Mutations in an antibody Fv designed against a Pseudoruegeria DUF995 protein

The surface covered by the binder consisted mainly of β-strands and two short loops of a DUF995 domain-containing protein from Pseudoruegeria. One loop presented a small hydrophobic patch of isoleucine and alanine, the other a threonine with an accessible backbone, and the strands surrounded them with polar and charged side chains, including several arginines.

The target sequence was: MKAILAAVLALAPATGFAAEWKTLGENEILAVLAGASVEYIAARQEFLSSGDTIWDTGEKQLGHWTVNGGKYCSQWPPSSEITCYTVEQMVEDESRIRFTDPQGKVSNGRITGRK

The starting Fv sequence was: VH: EVQLVESGGGLIQPGGSLRLSCVVSGFTFSLYPMSWIRQAPGKGLEWVSVISIGGRTNYADSVKGRFTISRDSSQNTLYLQMNSLRAEDTAVYYCARFTDSSSAWGQGTLVTVSS VL: DIQMTQSPSPLSASVGDRVTITCQASQDIALLFNWYQQKPGKAPKLLIHDASNLQAGVPSRFSGSGSGTDFTFTISSLQPEDIATYYCQQLDYESATFGGGTKVEIK

Here is the predicted structure of the unmutated complex.
Amino acid sequence: MKAILAAVLALAPATGFAAEWKTLGENEILAVLAGASVEYIAARQEFLSSGDTIWDTGEKQLGHWTVNGGKYCSQWPPSSEITCYTVEQMVEDESRIRFTDPQGKVSNGRITGRK
Amino acid sequence: EVQLVESGGGLIQPGGSLRLSCVVSGFTFSLYPMSWIRQAPGKGLEWVSVISIGGRTNYADSVKGRFTISRDSSQNTLYLQMNSLRAEDTAVYYCARFTDSSSAWGQGTLVTVSS
Amino acid sequence: DIQMTQSPSPLSASVGDRVTITCQASQDIALLFNWYQQKPGKAPKLLIHDASNLQAGVPSRFSGSGSGTDFTFTISSLQPEDIATYYCQQLDYESATFGGGTKVEIK
Repeated sequence: MKAILAAVLALAPATGFAAEWKTLGENEILAVLAGASVEYIAARQEFLSSGDTIWDTGEKQLGHWTVNGGKYCSQWPPSSEITCYTVEQMVEDESRIRFTDPQGKVSNGRITGRK
Repeated sequence: EVQLVESGGGLIQPGGSLRLSCVVSGFTFSLYPMSWIRQAPGKGLEWVSVISIGGRTNYADSVKGRFTISRDSSQNTLYLQMNSLRAEDTAVYYCARFTDSSSAWGQGTLVTVSS
Repeated sequence: DIQMTQSPSPLSASVGDRVTITCQASQDIALLFNWYQQKPGKAPKLLIHDASNLQAGVPSRFSGSGSGTDFTFTISSLQPEDIATYYCQQLDYESATFGGGTKVEIK
């Protein structure tokens, strides 16, 4: 018995593809980042569940991170400055995240692993 | 004002060596990865090499083992050491800084490899 | 190794025409996708970053769209000053790969 599965080919006019992004809430940011390894243009970053984070440009720098007010926040000693970012995740590809700082500067990341 | 200025191009015989320099200003050089891009006459853009903030390097397959990227942050200078030059290395060489939302390019320096 | 296949190349169009350039990656873009304009004797100029975001000062007739492996660059009404070669670029931590370029000419 041959199963006839007709593939329905949706023939739509040529349209642009736009990535869809969702803004993560506090619990979502924690679930996404805790234990994650993320790659950026300039660095790789490890997010430890301890609240430590490692920024690696070829030289490792230890910092601290938390989630506060629906944002990812980090501090990089010896500076006492805390910077908080809006976090978004791509709907079509959950490995894609981006951070927006208070000045509107976007940093794009890709989750490459999880511990 | 971000500025990148290449120098060190010229005419060289096949098998020869040449060192390119790129002097940068208007940004904190040590905080950015830096790239070399080349363009053969009448041809497209070809990425050549990148150096990370911490000194990690990567190369296009066509130049691996022959070219070495390096930087001296105290001199605000990026280098490309080119050894075992071939005719197909003839190109305008650009240094460039890429970020998530911008690019900065030098004017380019011409390298001609001809007997 | 990611390959960027750009089409058409070359492209002839009239002033006022809608111009569409496509770029296809051999695998999903690792991080960022950009569009550049290059005029003879000049360094490339970034027009669009992250697939669809226009650089400051770039006319609104330029647009970009796409994700994954398929990206499109559009000039809604070609102007004489838009004669140039256009390049797509994939950018990540490891490299910056460019497409082969599309030379846009007025016919």

All structures and outcomes described here came from computational prediction, and none was measured. Binder residues are marked HC (heavy chain) or LC (light chain), and unmarked residues belong to the target. Numbering is sequential along each chain and follows no antibody scheme.

In the starting model, CDR-H2 lay against target T57, HC P33 rested on A42, and CDR-H3 reached N108. CDR-L1 covered target I41 and N108, while CDR-L3 ran along the stretch from E39 to R44. Each mutant was built from and compared with the current lead, the best design up to that point.

Mutant 1 combined HC G54L, HC R56Y and HC D100I. The glycine had shared a backbone hydrogen bond with target T57, the arginine had sat near the like charge of R44, and the aspartate had hydrogen-bonded to N108. The modelled interface deteriorated sharply. No reliable binding mode emerged, possibly because polar contacts were disturbed in two loops at once, and the starting design was kept.

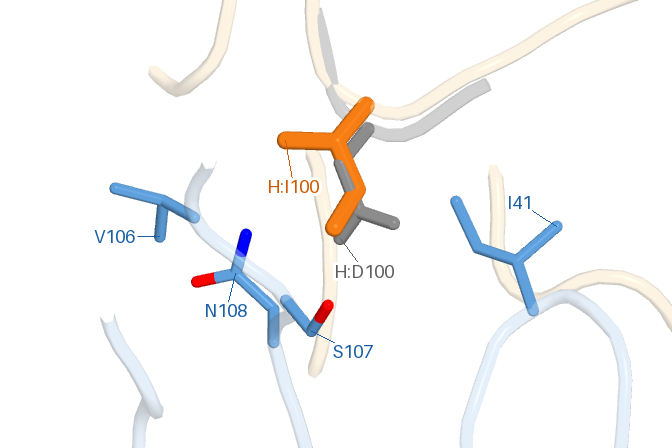
HC D100I beside target I41, V106, S107 and N108, with the old side chain in gray, the new one in orange and target residues in blue. In every panel, a dashed line is a polar contact in that particular model; only those that persist from model to model count as bonds in the text.

Mutant 2 carried LC I29K and LC L31I in CDR-L1. The backbone of LC I29 had hydrogen-bonded to target R96, and LC L31 had lain against Y40, I41, N108 and G109. The calculation favored the pair, and this mutant became the current lead. The lysine only grazed R110, whereas LC I31 contacted E39, Y40, I41 and N108 and bonded to R96 through its backbone. Elsewhere, HC F98 met I41, LC D28 formed a salt bridge with R110 and LC D50 bonded to N108, while HC D100 and LC L32 loosened from N108 and LC E94 lost its salt bridge with R44. The loop probably settled into a better fit, although neither mutation could be credited alone.

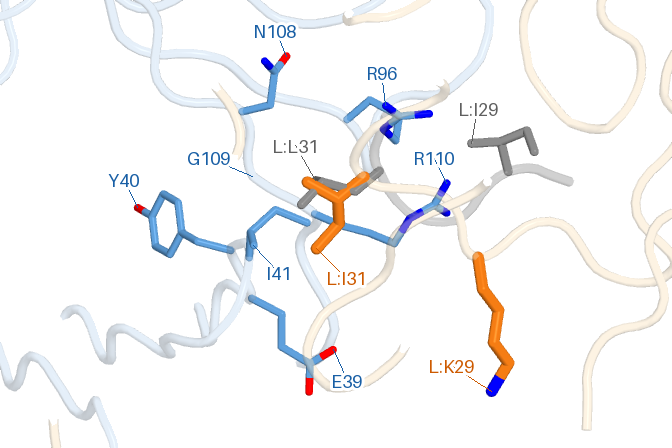
LC L31I and LC I29K with target Y40, I41, R96, N108 and R110.

Mutant 3 introduced LC D28F, LC K29R, LC L91I and LC Y93D. The aspartate had paired with target R110, which the lysine brushed, and the leucine had rested on I41. The tyrosine had covered E39, A42, A43 and R44, hydrogen-bonding to A42 and R44. A large predicted loss followed, and the Fv could not be placed with confidence. Removing a salt bridge while bringing a carboxylate close to E39 was a plausible cause.

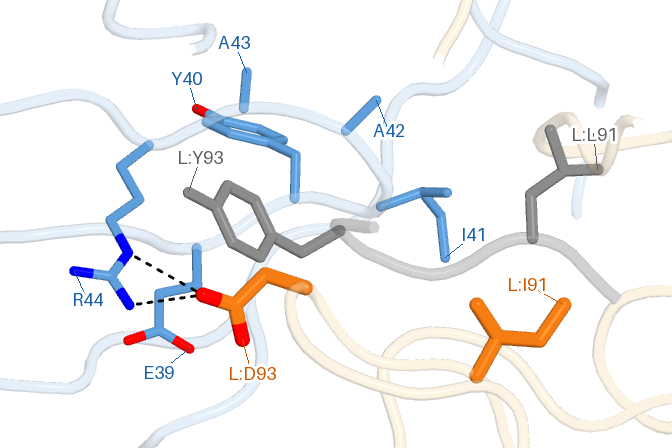
LC Y93D and LC L91I with target residues E39 to R44.

In mutant 4, HC G54S accompanied LC L91F and LC Y93Q. The original residues had engaged, respectively, the target T57 backbone, I41, and the patch of E39, A42, A43 and R44. The modelled interface deteriorated. The serine hydrogen-bonded to T57 and the phenylalanine stayed on I41, but the glutamine retained only the E39 contact and the backbone bond to A42. Losing the broad aromatic face at LC 93 may have outweighed the added contacts, which included HC R56 on G58 and LC S67 on M90.

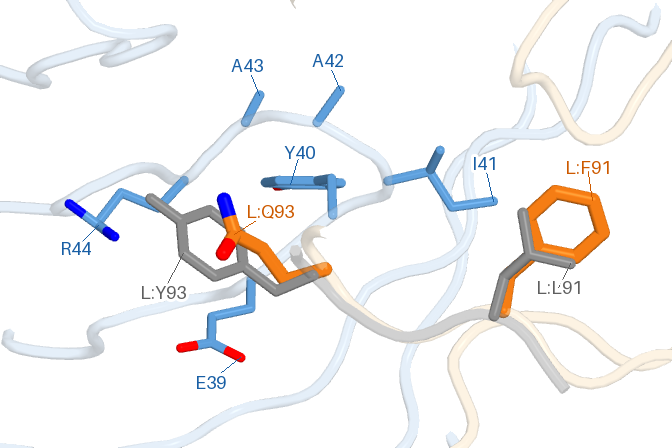
LC Y93Q and LC L91F alongside target E39, I41, A42, A43 and R44.

Mutant 5 paired HC R56L with HC D100M. Both original residues had made only glancing contacts, the arginine with target A42, A43, T57 and G58, and the aspartate with I41 and V106 to N108. The calculation strongly disfavored the pair and gave no dependable complex. Such light contacts did not explain so large an effect.

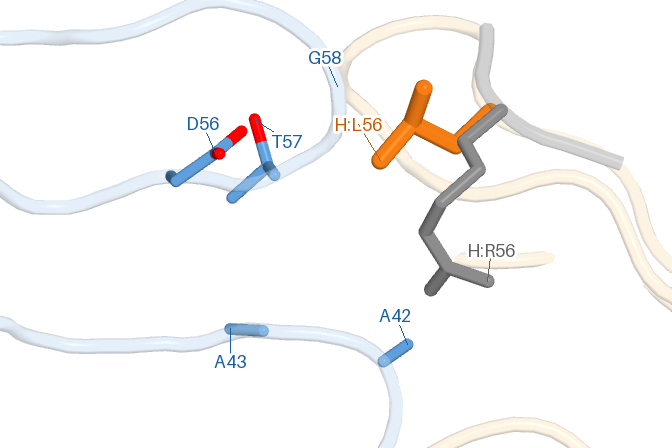
HC R56L near target A42, A43, D56, T57 and G58.

Mutant 6 contained HC R56K, at the arginine that skirted both target loops, and LC L32F, at a leucine that had leaned on target I41. The predicted loss was large, leaving the orientation of the Fv uncertain. Since lysine preserved the charge, crowding of I41 by the rigid phenyl ring was one possible reason, but a need for arginine's shape could not be excluded.

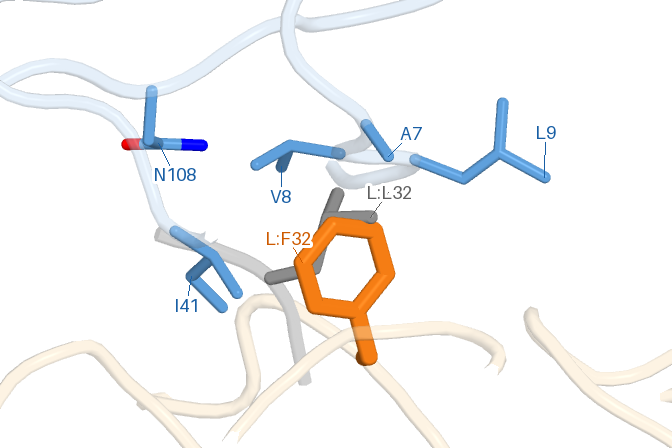
LC L32F with target residues including I41 and N108.

Mutant 7 brought together HC G54D and LC K29Y. The glycine had bonded to the backbone of target T57, and the lysine had just reached R110. The modelled interface deteriorated severely, with no trustworthy arrangement of the partners. Glycine permits backbone angles that other residues adopt poorly, so aspartate may have distorted CDR-H2, besides adding negative charge near target D56 and E59.

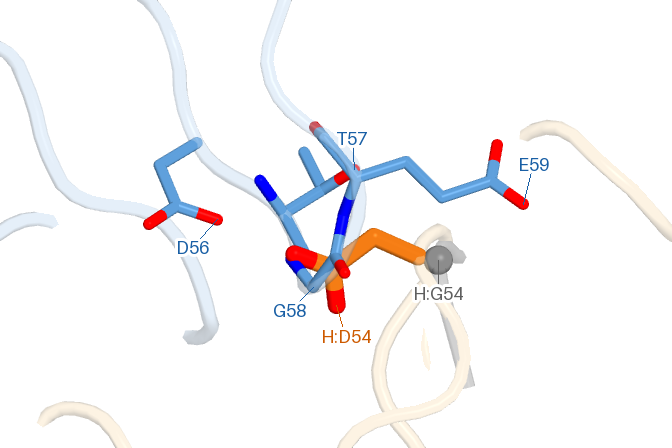
HC G54D beside target D56, T57, G58 and E59.

Mutant 8 comprised HC P33F, HC G54N, HC F98Q and LC D28G. The proline had touched target A42, the glycine T57 and the phenylalanine I41 and A42, while the aspartate had formed the R110 salt bridge. This set was heavily disfavored by the calculation. The Fv shifted, placing HC F33 on I41 and leaving the other three new residues without persistent contacts. HC S52 lost its bond to T57, and LC Y93 came away from A42. Too many anchoring points had probably been changed together.

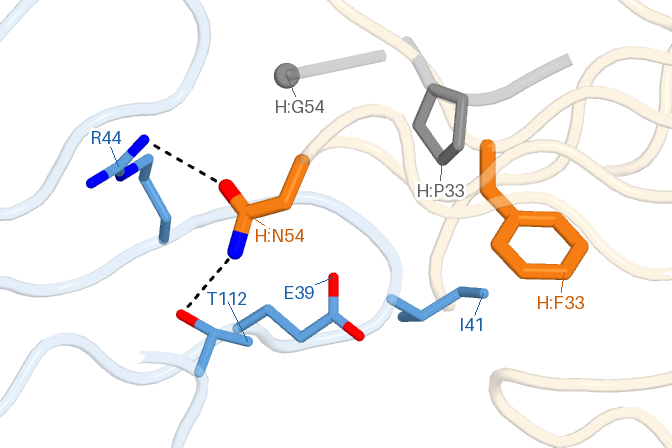
HC G54N and HC P33F with target E39, I41, R44 and T112.

Mutant 9 carried HC F29S, HC T99S and LC Y93F. HC F29 had made no lasting contact, HC T99 had grazed target I41, and the tyrosine had spanned E39, A42, A43 and R44. The result was a predicted gain, and all three mutations entered the current lead. LC F93 kept the packing and the backbone bond to A42 without the hydrogen bond to R44, suggesting that the ring mattered more than the hydroxyl. Neither serine engaged the target, but HC R56 gained contact with G58 and a salt bridge with target D56, despite approaching R44. Which mutation produced the gain was unresolved.

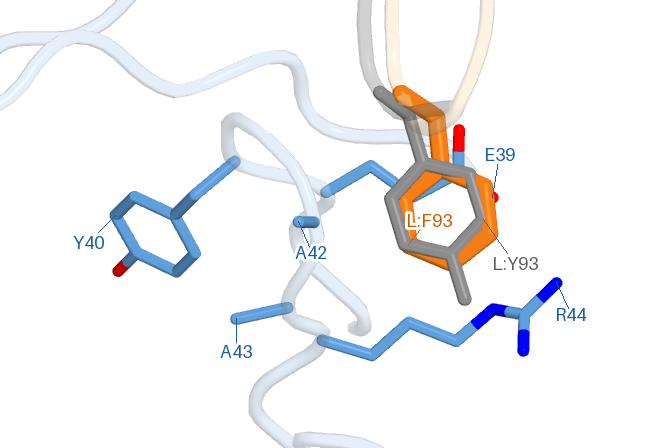
LC Y93F with target E39, Y40, A42, A43 and R44.

Mutant 10 combined LC L32W and LC D50Q. In the current lead, the leucine lay against target I41 and N108, and the aspartate hydrogen-bonded to N108. The modelled interface deteriorated greatly, and no convincing complex was obtained. Tryptophan was probably too bulky for this space, and the longer, neutral glutamine may not have reproduced the hydrogen bond.

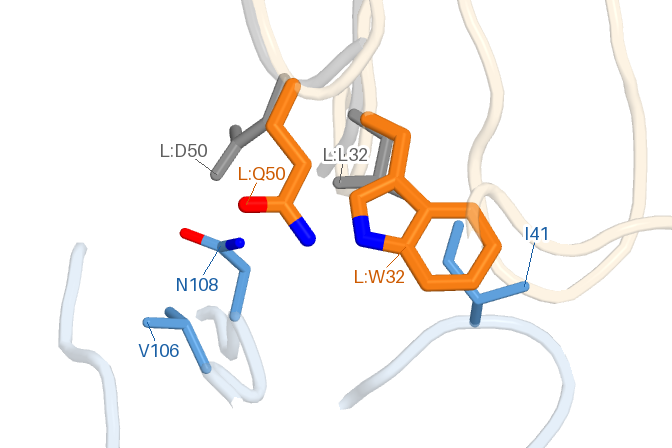
LC L32W and LC D50Q near target I41, V106 and N108.

Mutant 11 introduced HC S52F, HC G54L, HC G55T and HC S99V. The first two positions had hydrogen-bonded to target T57, the third had brushed it, and the fourth had lacked a stable contact. The calculation strongly disfavored the mutant and left its placement unresolved. Three larger side chains in CDR-H2 likely prevented the close approach needed to bond with the T57 backbone.

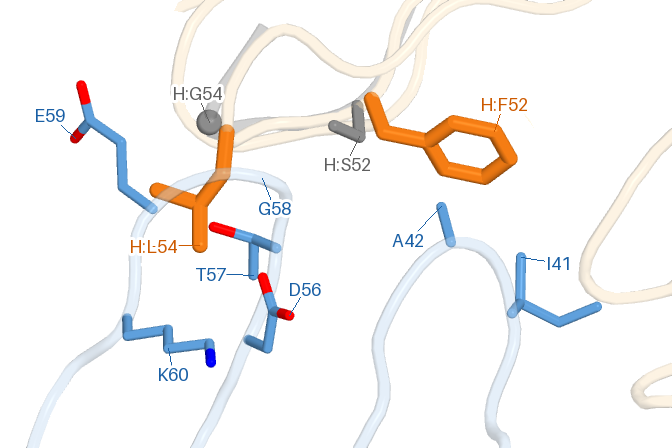
HC G54L and HC S52F with target I41, A42 and D56 to K60.

In mutant 12, the mutations were LC A30R, LC L32S and LC L91V. The alanine backbone had bonded to target R96 and R110, and both leucines had contacted I41, with LC L32 also reaching N108. There was a large predicted loss, without a well-defined binding mode. The new arginine may have been repelled by the two target arginines, while the shorter side chains would have covered less of I41.

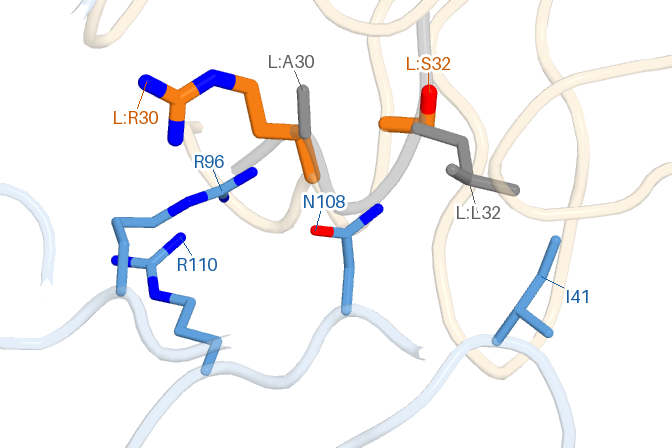
LC A30R and LC L32S with target I41, R96, N108 and R110.

Mutant 13 paired HC S52Y with LC I31S. The serine had bonded to the target T57 backbone, and the isoleucine had nestled among E39, Y40, I41, N108 and R110. The modelled interface deteriorated markedly, and new contacts could not be assigned reliably. The pair plausibly added bulk at a close polar contact and removed it from a hydrophobic one.

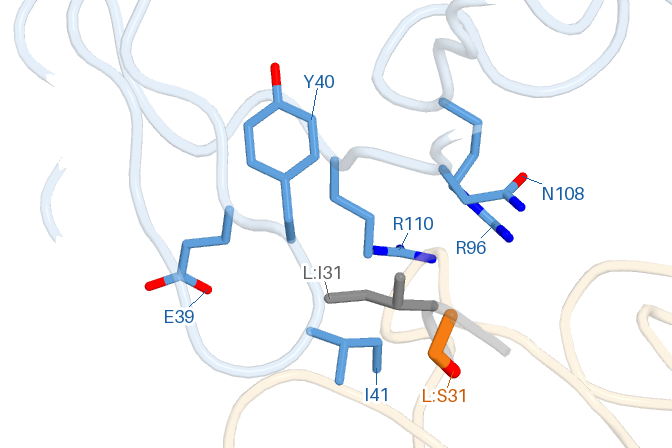
LC I31S among target E39, Y40, I41, N108 and R110.

Mutant 14 comprised HC S30D, HC S101D, LC D92G and LC E94Y. Neither serine had held a steady contact, while the aspartate had skimmed target I41 and the glutamate A42. The modelled interface improved, making this the current lead. LC Y94 lay against A42 and hydrogen-bonded to the backbones of I41 and A42, whereas LC G92 remained marginal and the new aspartates did not engage the target. HC S52 replaced HC I53 in packing against T57, and HC R56 lost both its salt bridge with target D56 and its proximity to R44. The tyrosine seemed the likeliest contributor, perhaps helped by the removal of two acids beside a hydrophobic loop, but it was not tested alone.

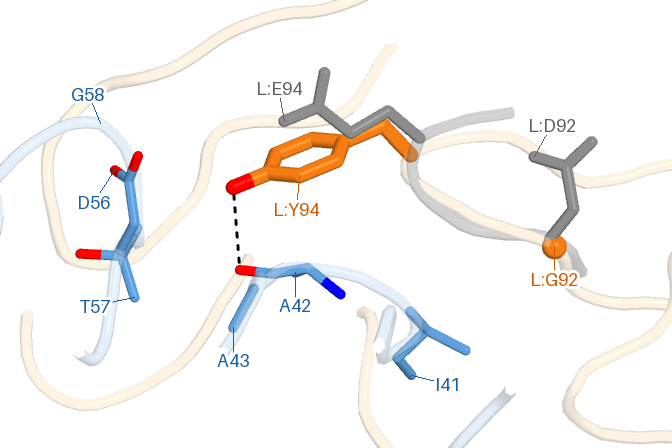
LC E94Y and LC D92G with target I41 to A43 and D56 to G58.

Mutant 15 contained HC S52H, LC L32T and LC F93M. The serine had bonded to and rested on target T57, the leucine had contacted I41 and N108, and the phenylalanine by then packed only against E39. A large predicted loss resulted, with no credible docking. Histidine may have crowded T57, threonine offered I41 less nonpolar surface, and methionine lacked the flat ring.

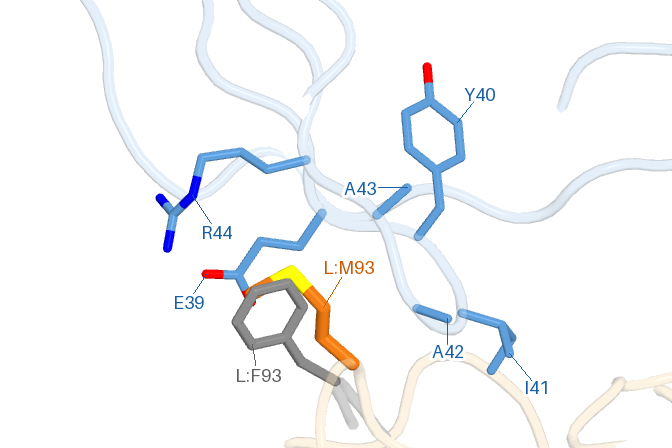
LC F93M alongside target residues E39 to R44.

Mutant 16 carried HC G54N, LC G92F and LC Y94Q. HC G54 had bonded to target T57, LC G92 had lightly touched I41, and the tyrosine had held I41 and A42. The calculation disfavored it by a wide margin. In a shifted complex, the asparagine bonded to T57 without the backbone pairing, LC F92 still scarcely reached I41, and the glutamine kept only the backbone bond to I41. LC F93 moved from E39 to A42 and A43, and HC S52 no longer packed against T57. Weaker anchoring on both target loops probably allowed the movement.

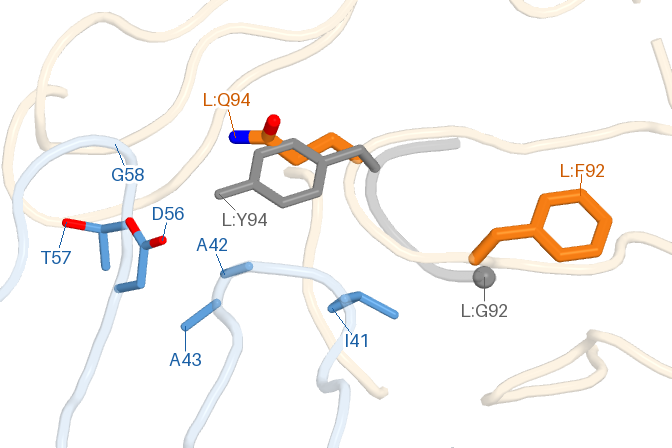
LC Y94Q and LC G92F near target I41, A42, A43 and T57.

Mutant 17 combined HC D100L, LC I31N and LC L32H. The aspartate had lain at the fringe of target I41 and V106 to N108. Both aliphatic residues had covered I41 and N108, with the isoleucine extending to Y40 and R110. The modelled interface deteriorated steeply, and the Fv had no assured position. Polar side chains were presumably poor replacements around I41, where burial would cost them their hydrogen bonds to water.

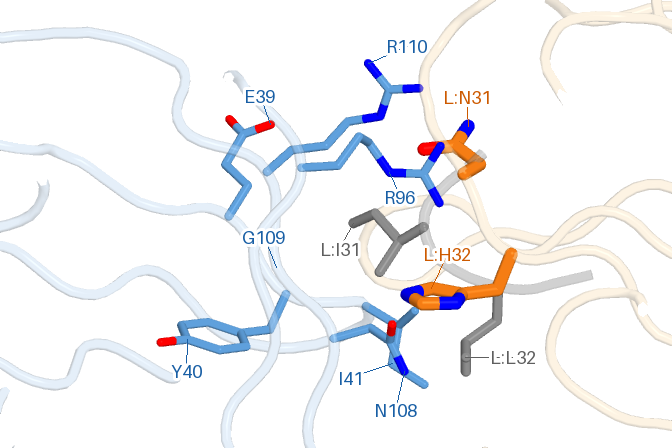
LC I31N and LC L32H with target Y40, I41, N108 and R110.

Mutant 18 introduced HC I53S, HC G54H, LC A30E and LC I31F. HC I53 had grazed target T57 and HC G54 had bonded to it, while the LC A30 backbone had bonded to R110 and LC I31 had sat among Y40, I41, N108 and R110. The predicted loss was large, and no reliable complex remained. Rings at HC 54 and LC 31 may have been too large, outweighing any attraction between the glutamate and nearby target arginines.

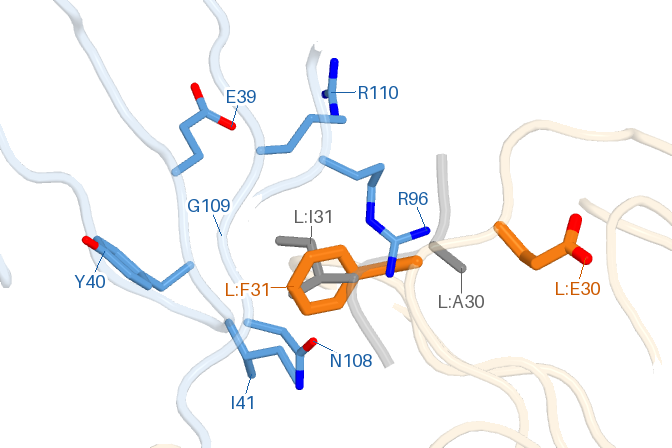
LC I31F and LC A30E with target Y40, I41, R96, N108 and R110.

The best design overall was mutant 14, which represented a large predicted gain over the start. It retained LC I29K and LC L31I from mutant 2 and HC F29S, HC T99S and LC Y93F from mutant 9, and added HC S30D, HC S101D, LC D92G and LC E94Y. Its interface was modelled with confidence.

Its sequence was: VH: EVQLVESGGGLIQPGGSLRLSCVVSGFTSDLYPMSWIRQAPGKGLEWVSVISIGGRTNYADSVKGRFTISRDSSQNTLYLQMNSLRAEDTAVYYCARFSDDSSAWGQGTLVTVSS VL: DIQMTQSPSPLSASVGDRVTITCQASQDKAILFNWYQQKPGKAPKLLIHDASNLQAGVPSRFSGSGSGTDFTFTISSLQPEDIATYYCQQLGFYSATFGGGTKVEIK

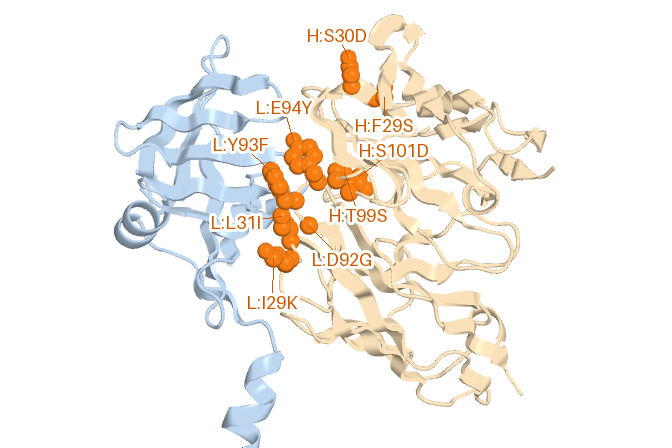
The whole final complex, with the target in pale blue, the binder in pale orange and side chains that differ from the start as orange spheres.

Taken together, the predictions favored a binder that enclosed target I41 with medium-sized aliphatic residues, LC I31, LC L32 and LC L91, supported by HC F98 and by HC P33 on neighboring A42. In CDR-L3 they favored aromatic residues, with LC F93 against E39 and LC Y94 bonding to the backbone of the I41–A42 loop. Around this center, the preferred design kept the small HC S52 and HC G54 against T57, the LC A30 backbone and acidic LC D28 at R110, and LC D50 at N108. The calculation disfavored mutants with polar or aromatic residues at LC 31 or LC 32, replacements of LC L91, larger residues at HC 52 or HC 54, or loss of the acid at LC 28 or the rings at LC 93 and LC 94. Because every mutant carried several mutations, these preferences were inferred from combinations, and were best supported at the repeatedly varied positions facing target I41 and T57.